# Shaping a nanobody against CinA

The target is damage-inducible protein CinA from Gammaproteobacteria, possibly a single domain of it: MPITSAMGAQVATLAALLQARRATLATAESCTGGWVAKALTDRPGSSAWFMGGIVCYSNQAKQDLLGVPAAMLAEHGAVSEPVVQVLAAEARRRLGASLAVSISGIAGPGGGSADKPVGLVWFGWDDVSGSSTESRVFEGGREAVREQSVRHALAGCIARAESMAQCADY

The starting nanobody, numbered sequentially along the chain rather than by an antibody scheme: QVQLVEYGGGSVQAGGYLRLSCVASGSISSFNDMGWYRQAPGKERELVASIFRRGSTLYADSVKGRFTISRDNAKNTVYLQMNSLKPEDTAVYYCAAISSGDDAEAYWGQGTQVTVSS

The predicted pose of the binder on its target:
Amino acid sequence: MPITSAMGAQVATLAALLQARRATLATAESCTGGWVAKALTDRPGSSAWFMGGIVCYSNQAKQDLLGVPAAMLAEHGAVSEPVVQVLAAEARRRLGASLAVSISGIAGPGGGSADKPVGLVWFGWDDVSGSSTESRVFEGGREAVREQSVRHALAGCIARAESMAQCADY
Amino acid sequence: QVQLVEYGGGSVQAGGYLRLSCVASGSISSFNDMGWYRQAPGKERELVASIFRRGSTLYADSVKGRFTISRDNAKNTVYLQMNSLKPEDTAVYYCAAISSGDDAEAYWGQGTQVTVSS
């Protein structure tokens, strides 16, 4: 991933922020298929701040790897606020990270409905100060929806890492 | 279409100083962050310093305490004050900006050469 791309510049900024905060990152990815983790690990030295990622693609994987309750999936669906909140919180806890991001969405071309159109993506972030979620409906085809999701996930990580207290030097 | 133009590069002796400026064709307050990157021959481009929309700053470890990033929103300009320059600071310095919003875009200047001789 070249640093001259938006995604590459985002990862460079995020890495520097996390290292300045002595903080670490974990990911839980569904529709992005590991693309966030790939973008993060394209940067040499990422093992200093990236704890790892879980690709929780199926509903069974979300339950087994990240403890999403079966009733929650039945009631809200995988592309929903409560599910991404659990995914981010559990990824952070299980991987021992300071911050985690989760992504679950409908990249297309199929899978949409009236209530959840193609392009709908939910994001979760979890850190020591609490959790937050956002949703977007992205335009474009499957690749475009997934790429925009990666960039939005990284932007959210940057904002939250920027808000973390800086470590005092000794 | 935002254009970024760097000024202030040149040659100096080790221990010297330079001040780079990056002038944007539009308002810089709309960017999520702006910053300086550098690329030495045969090396990958690296982040040197960033300044965020709300004014916080970030520095690479190799330049902390020597370089200071700042901005003037009224002039749409970001500055890099480079003090105590070392030969290893020799590189092409690029201004960059990442737009805010869902479809973040990266904008780059053409670069300005900084040469530090021992």

All structures here, and all verdicts on whether binding rises or falls, are computed rather than measured.

## Round 1: Ala104 to Val

Let's talk about Ala104 to Val, in the binder's CDR3. It is predicted to help binding a great deal. Alanine holds the target's helical Arg151 through a backbone hydrogen bond. Valine keeps that bond and also rests against the arginine. Arginine has a long aliphatic stem, so the two extra methyl groups plausibly add nonpolar contact where the backbone is already anchored. This variant becomes the parent sequence.

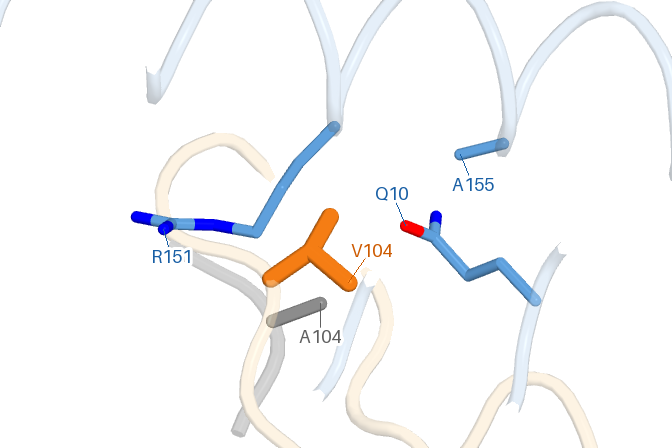
Ala104 to Val near Gln10, Arg151 and Ala155, with the old side chain gray, the new one orange and target residues blue. In every panel, a dashed line is a polar contact in that particular model; the text goes by what most predictions agree on, which may be fewer bonds.

## Round 2: Leu58 to Lys, Asp102 to Trp, Ala106 to Asn

Taken together, Leu58 to Lys, Asp102 to Trp and Ala106 to Asn appear to strongly disfavor predicted binding. The variant has no reliable placement, so only the old contacts can guide us. Leu58, in CDR2, lies against the target's Ala16 and Leu17. In CDR3, Asp102 forms a salt bridge with the target's Arg136, on a strand, and Ala106 meets the target's Ala6. The swaps remove that charge pair and bring polar groups to two nonpolar spots, any of which could be costly. The parent sequence stays.

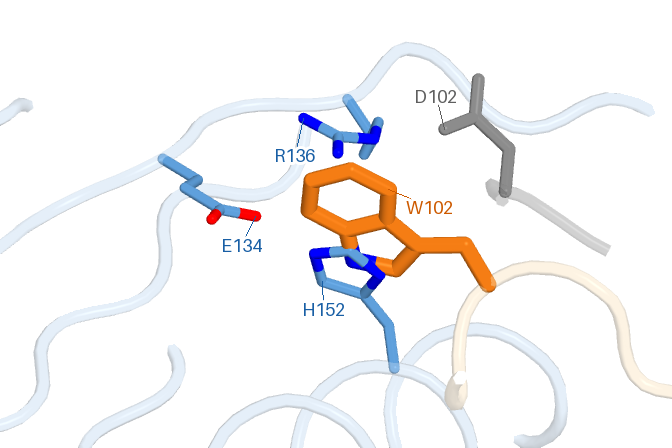
Asp102 to Trp, laid onto the earlier design's pose, with the target's Glu134, Arg136 and His152.

## Round 3: Leu58 to Asn, Val104 to Met

Against the parent sequence, the variant with Leu58 to Asn and Val104 to Met is predicted to bind far worse. It does not dock convincingly and is dropped. Asparagine seems a poor partner for the target's Ala16 and Leu17, whose side chains offer no hydrogen bonds. Methionine is longer and floppier than valine and may not fit beside the target's Arg151. Either swap could be responsible.

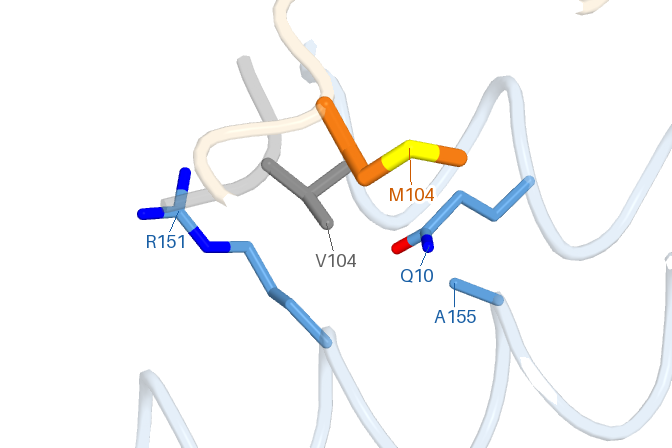
Val104 to Met with the target's Gln10, Arg151 and Ala155.

## Round 4: Asn32 to Ile, Leu58 to Met, Asp102 to Leu

The combination of Asn32 to Ile, Leu58 to Met and Asp102 to Leu seems to hurt badly in the prediction. No dependable complex emerges, and we keep the parent sequence. Asn32, in CDR1, only grazes the target's Ile158, and methionine preserves the nonpolar character of binder position 58. That makes the missing salt bridge to the target's Arg136 a natural suspect, as in round 2, although neither round isolates it.

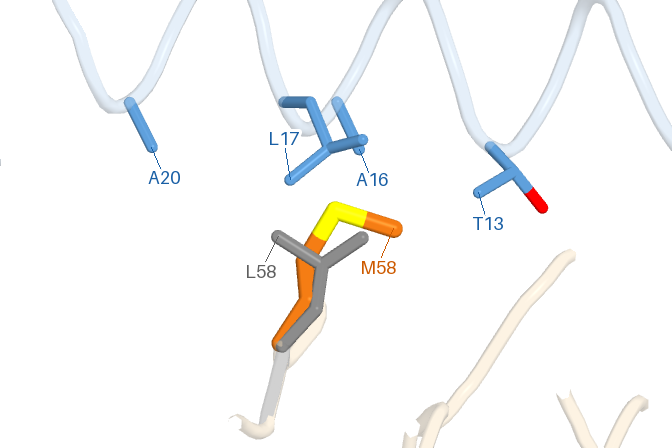
Leu58 to Met, laid onto the earlier design's pose, with the target's Thr13, Ala16, Leu17 and Ala20.

## Round 5: Gly101 to Asp

Let's talk about Gly101 to Asp. It is expected to hurt binding severely, leaving the nanobody without a trustworthy position. This CDR3 glycine has no persistent contact with the target, so the contacts do not explain the loss. Perhaps the loop needs a backbone shape that glycine adopts easily, or cannot tolerate another acid beside its own Asp102 and Asp103. Gly101 stays.

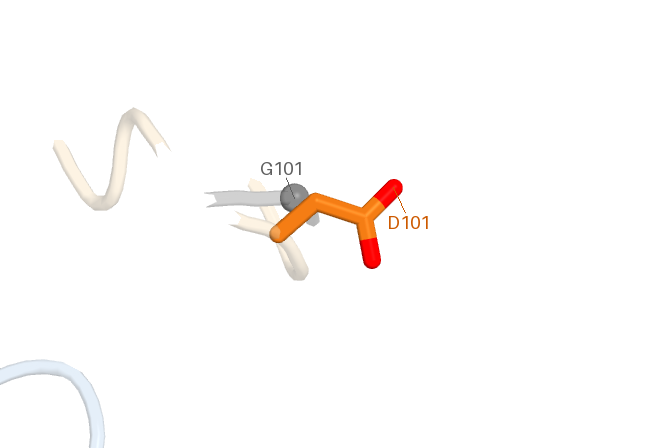
Gly101 to Asp, with no target residue close enough to be drawn.

## Round 6: Ile98 to Leu, Asp103 to Tyr

As a pair, Ile98 to Leu and Asp103 to Tyr, both in CDR3, appear to favor binding in the model. Leucine meets the target's Ala9 and Gln10, just as isoleucine does. Where aspartate only brushes the target's Gln148, tyrosine lies properly against it, presumably helped by its broad ring.

The neighbors shift too. The binder's Glu105 gains a salt bridge with the target's Arg151, while Val104 gives up its packing against that arginine. The gain may come from this rearrangement as much as from either new side chain. Both swaps enter the parent sequence.

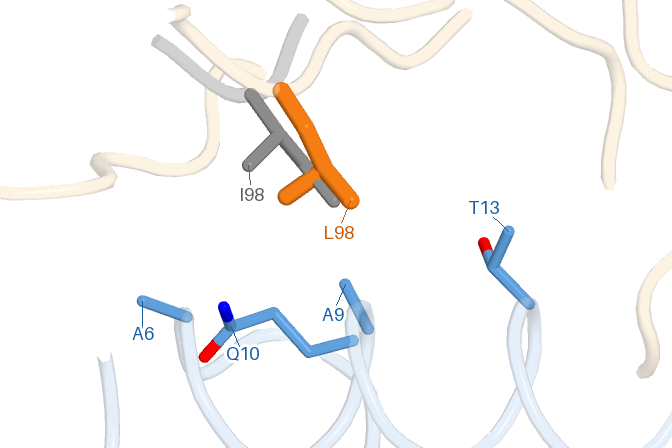
Ile98 to Leu with the target's Ala6, Ala9, Gln10 and Thr13.

## Round 7: Phe52 to Val

The Phe52 to Val variant is judged a far worse binder than the parent sequence by the computation. In CDR2, the phenylalanine ring spans the target's Thr13, Leu17 and Glu162, linking two helices. With valine there is no credible docking, possibly because the much smaller side chain leaves a gap in these surroundings. The swap is not kept.

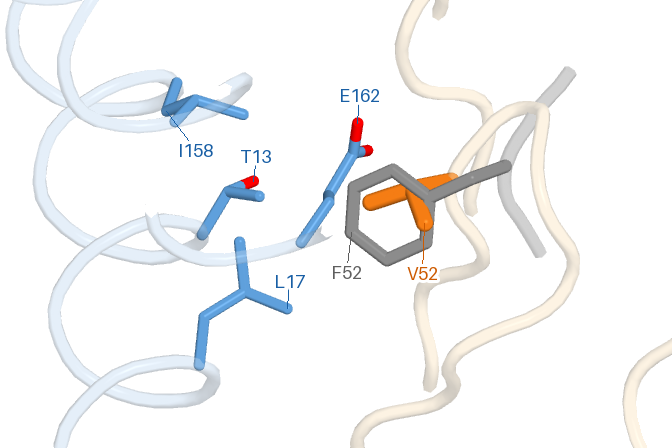
Phe52 to Val with the target's Thr13, Leu17, Ile158 and Glu162.

## Round 8: Asp33 to Ser, Phe52 to Val, Leu58 to Val

The triple change of Asp33 to Ser, Phe52 to Val and Leu58 to Val seems to help predicted binding. Ser33, in CDR1, skims the target's Thr13 as the aspartate does. Val52 loses Thr13 but retains the target's Leu17 and Glu162, and Val58 still covers Ala16 and Leu17.

The new contacts lie elsewhere. The binder's framework Leu47 reaches the target's Ala12, and its Arg54 settles against Glu162 with a backbone hydrogen bond. Since Val52 alone fares so badly, its effect evidently depends on one or both companion swaps. My inference is that trimming several side chains together lets this face sit closer. All three join the parent sequence.

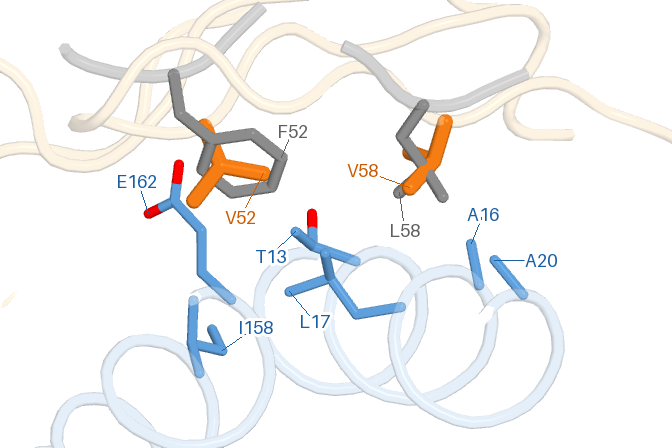
Phe52 to Val and Leu58 to Val with the target's Thr13, Ala16, Leu17, Ala20, Ile158 and Glu162.

## Round 9: Arg54 to Ser, Ser56 to Gly

Let's talk about Arg54 to Ser with Ser56 to Gly. The pair is predicted to hurt binding greatly. In the parent sequence, these CDR2 residues both grip the target's Glu162, while Arg54 also hydrogen bonds to the target's Ser163, and Ser56 to its Arg21.

Ser54 keeps hold of Glu162 and even adds a hydrogen bond, but lets go of Ser163. Gly56 makes no lasting contact, and the binder's Gly55 loses its backbone bond to Glu162. Losing a hydroxyl and loosening the turn probably unravel much of this network. Neither swap is retained.

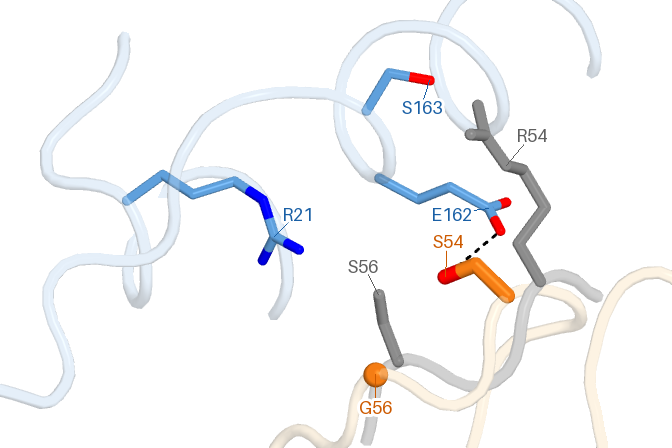
Arg54 to Ser and Ser56 to Gly with the target's Arg21, Glu162 and Ser163.

## Round 10: Asn32 to Asp, Ser33 to Arg, Glu105 to Ser

Taken together, Asn32 to Asp, Ser33 to Arg and Glu105 to Ser appear to disfavor modelled binding heavily. The complex becomes uncertain, and the parent sequence stands. Asn32 and Ser33 make only glancing contact with the target's Ala155 and Thr13, respectively, though a long arginine could crowd that area. Serine at binder position 105 cannot form the salt bridge to the target's Arg151. We cannot tell which change matters most.

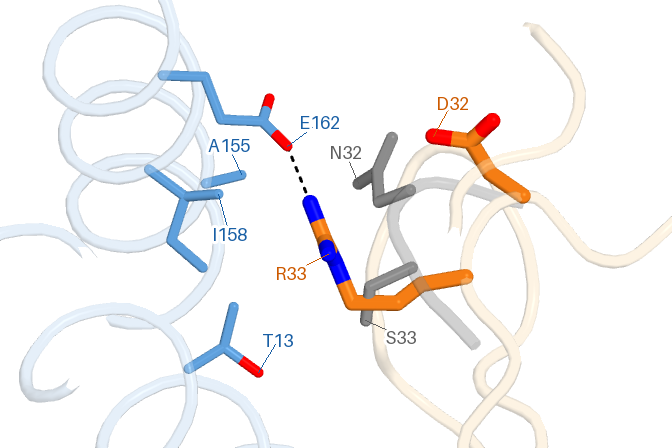
Ser33 to Arg and Asn32 to Asp with the target's Thr13, Ala155, Ile158 and Glu162.

## Round 11: Val58 to Gln

Compared with the parent sequence, the Val58 to Gln variant is computed to bind far worse. It finds no convincing seat on the target, so valine stays. This swap isolates position 58, replacing a compact hydrocarbon against the target's Ala16 and Leu17 with a longer, polar side chain. The patch seems to prefer leucine or valine. The lysine, asparagine and flexible methionine variants fit that reading, though each carries other swaps.

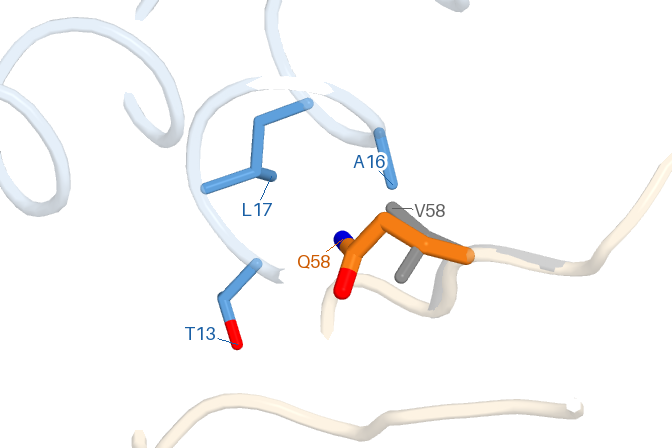
Val58 to Gln with the target's Thr13, Ala16 and Leu17.

## Round 12: Asn32 to Leu, Arg54 to Ser, Ser56 to His

Changing Asn32 to Leu, Arg54 to Ser and Ser56 to His seems to hurt predicted binding sharply. The placement is unreliable, and the variant is set aside. Asn32 has little contact to lose, but the other swaps again disturb the residues holding the target's Arg21, Glu162 and Ser163. Histidine may be too bulky to reproduce serine's bonds, although Ser54, shared with round 9, could account for both losses.

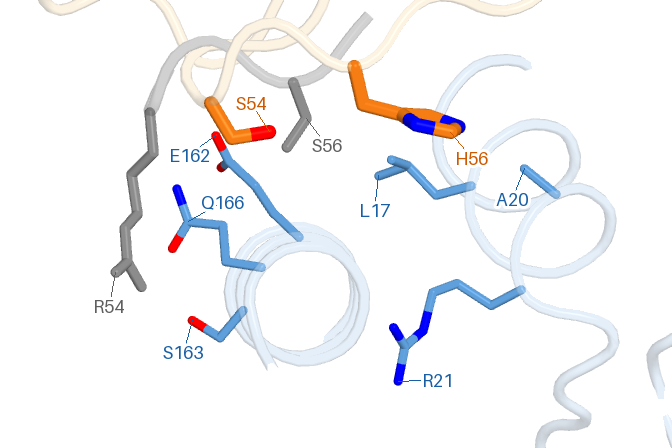
Ser56 to His and Arg54 to Ser with the target's Leu17, Ala20, Arg21, Glu162, Ser163 and Gln166.

## Round 13: Ala106 to Ser

Let's talk about Ala106 to Ser. It hurts predicted binding. Serine keeps alanine's contact with the target's Ala6 and adds a hydrogen bond to the backbone of its Thr4, so the contacts alone do not explain the decline. Stripping water from the hydroxyl may cost more than the bond returns, and the binder's Trp108 already bonds to the Thr4 backbone. Alanine remains.

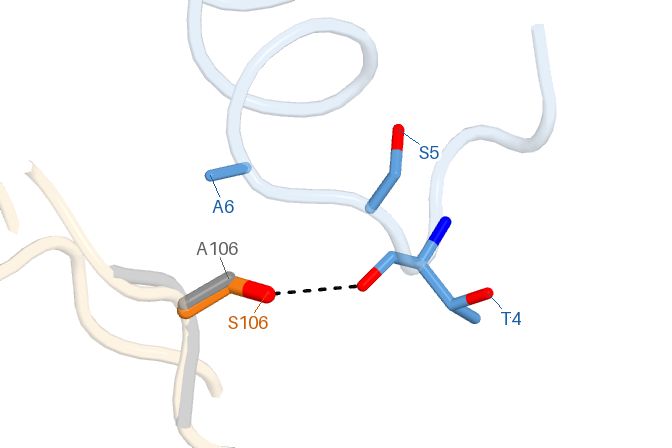
Ala106 to Ser with the target's Thr4, Ser5 and Ala6.

## Round 14: Arg54 to Ile, Val104 to Ile

In combination, Arg54 to Ile and Val104 to Ile appear to strongly disfavor computed binding. Without a dependable docking, the variant is discarded. Isoleucine at binder position 54 has no polar side chain to offer the target's Glu162 and Ser163. Val104 now touches the target's Gln10 while its backbone bonds to Arg151, and an extra carbon might crowd that spot. As with methionine there, a second swap clouds the verdict.

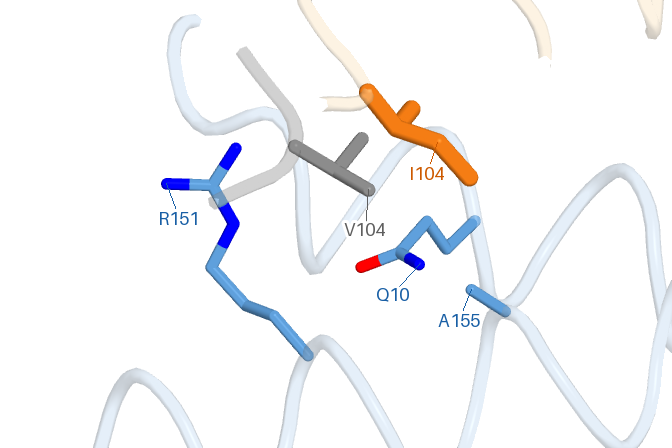
Val104 to Ile with the target's Gln10, Arg151 and Ala155.

## Round 15: Val52 to Ile

Set against the parent sequence, the Val52 to Ile variant is predicted to bind better. Isoleucine keeps the target's Leu17 and Glu162 and recovers Thr13, the contact lost with phenylalanine. One added carbon apparently fills the space without restoring the ring's bulk. The swap is kept.

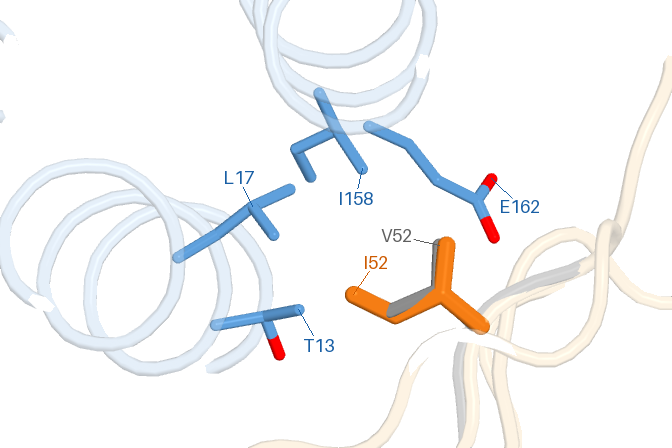
Val52 to Ile with the target's Thr13, Leu17, Ile158 and Glu162.

## The resulting design

The round 15 variant is the best overall, with a confidently modelled interface and far better predicted binding than the start. It carries Asp33 to Ser, Phe52 to Ile, Leu58 to Val, Ile98 to Leu, Asp103 to Tyr and Ala104 to Val.

Its sequence: QVQLVEYGGGSVQAGGYLRLSCVASGSISSFNSMGWYRQAPGKERELVASIIRRGSTVYADSVKGRFTISRDNAKNTVYLQMNSLKPEDTAVYYCAALSSGDYVEAYWGQGTQVTVSS

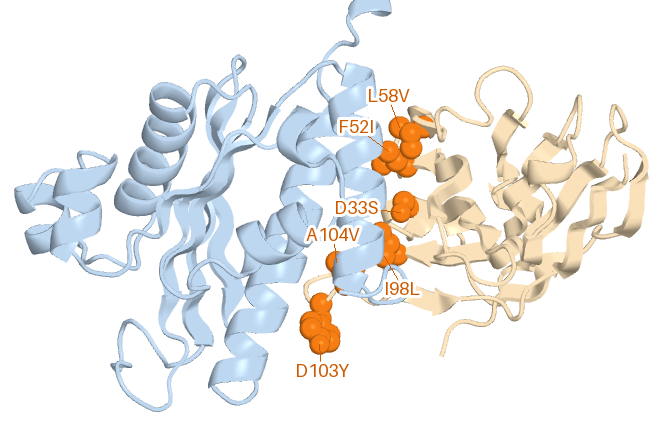
The final complex, with the target pale blue, the binder pale orange and side chains that differ from the start as orange spheres.

## What CinA wants from a binder

Along the target's helix from Ala6 to Leu17, the predictions favor modest nonpolar side chains: the binder's Leu47, Ile52, Val58, Leu98 and Ala106. Framework Tyr37, Arg45 and Trp108, never varied here, hold the adjoining loop at the target's Ile3 and Thr4.

Around the target's Arg21, Glu162 and Ser163, they favor the hydrogen-bonding turn of Arg54, Gly55 and Ser56. In CDR3, they favor Val104 near the target's Gln10 and Arg151. Tyr103 against Gln148, and acids at binder positions 102 and 105 opposite Arg136 and Arg151, also belong to the preferred design, though none is tested alone.

The predictions argue against polar side chains at binder positions 58 and 106, aspartate in place of Gly101, and shrinking Phe52 to valine without changes around it.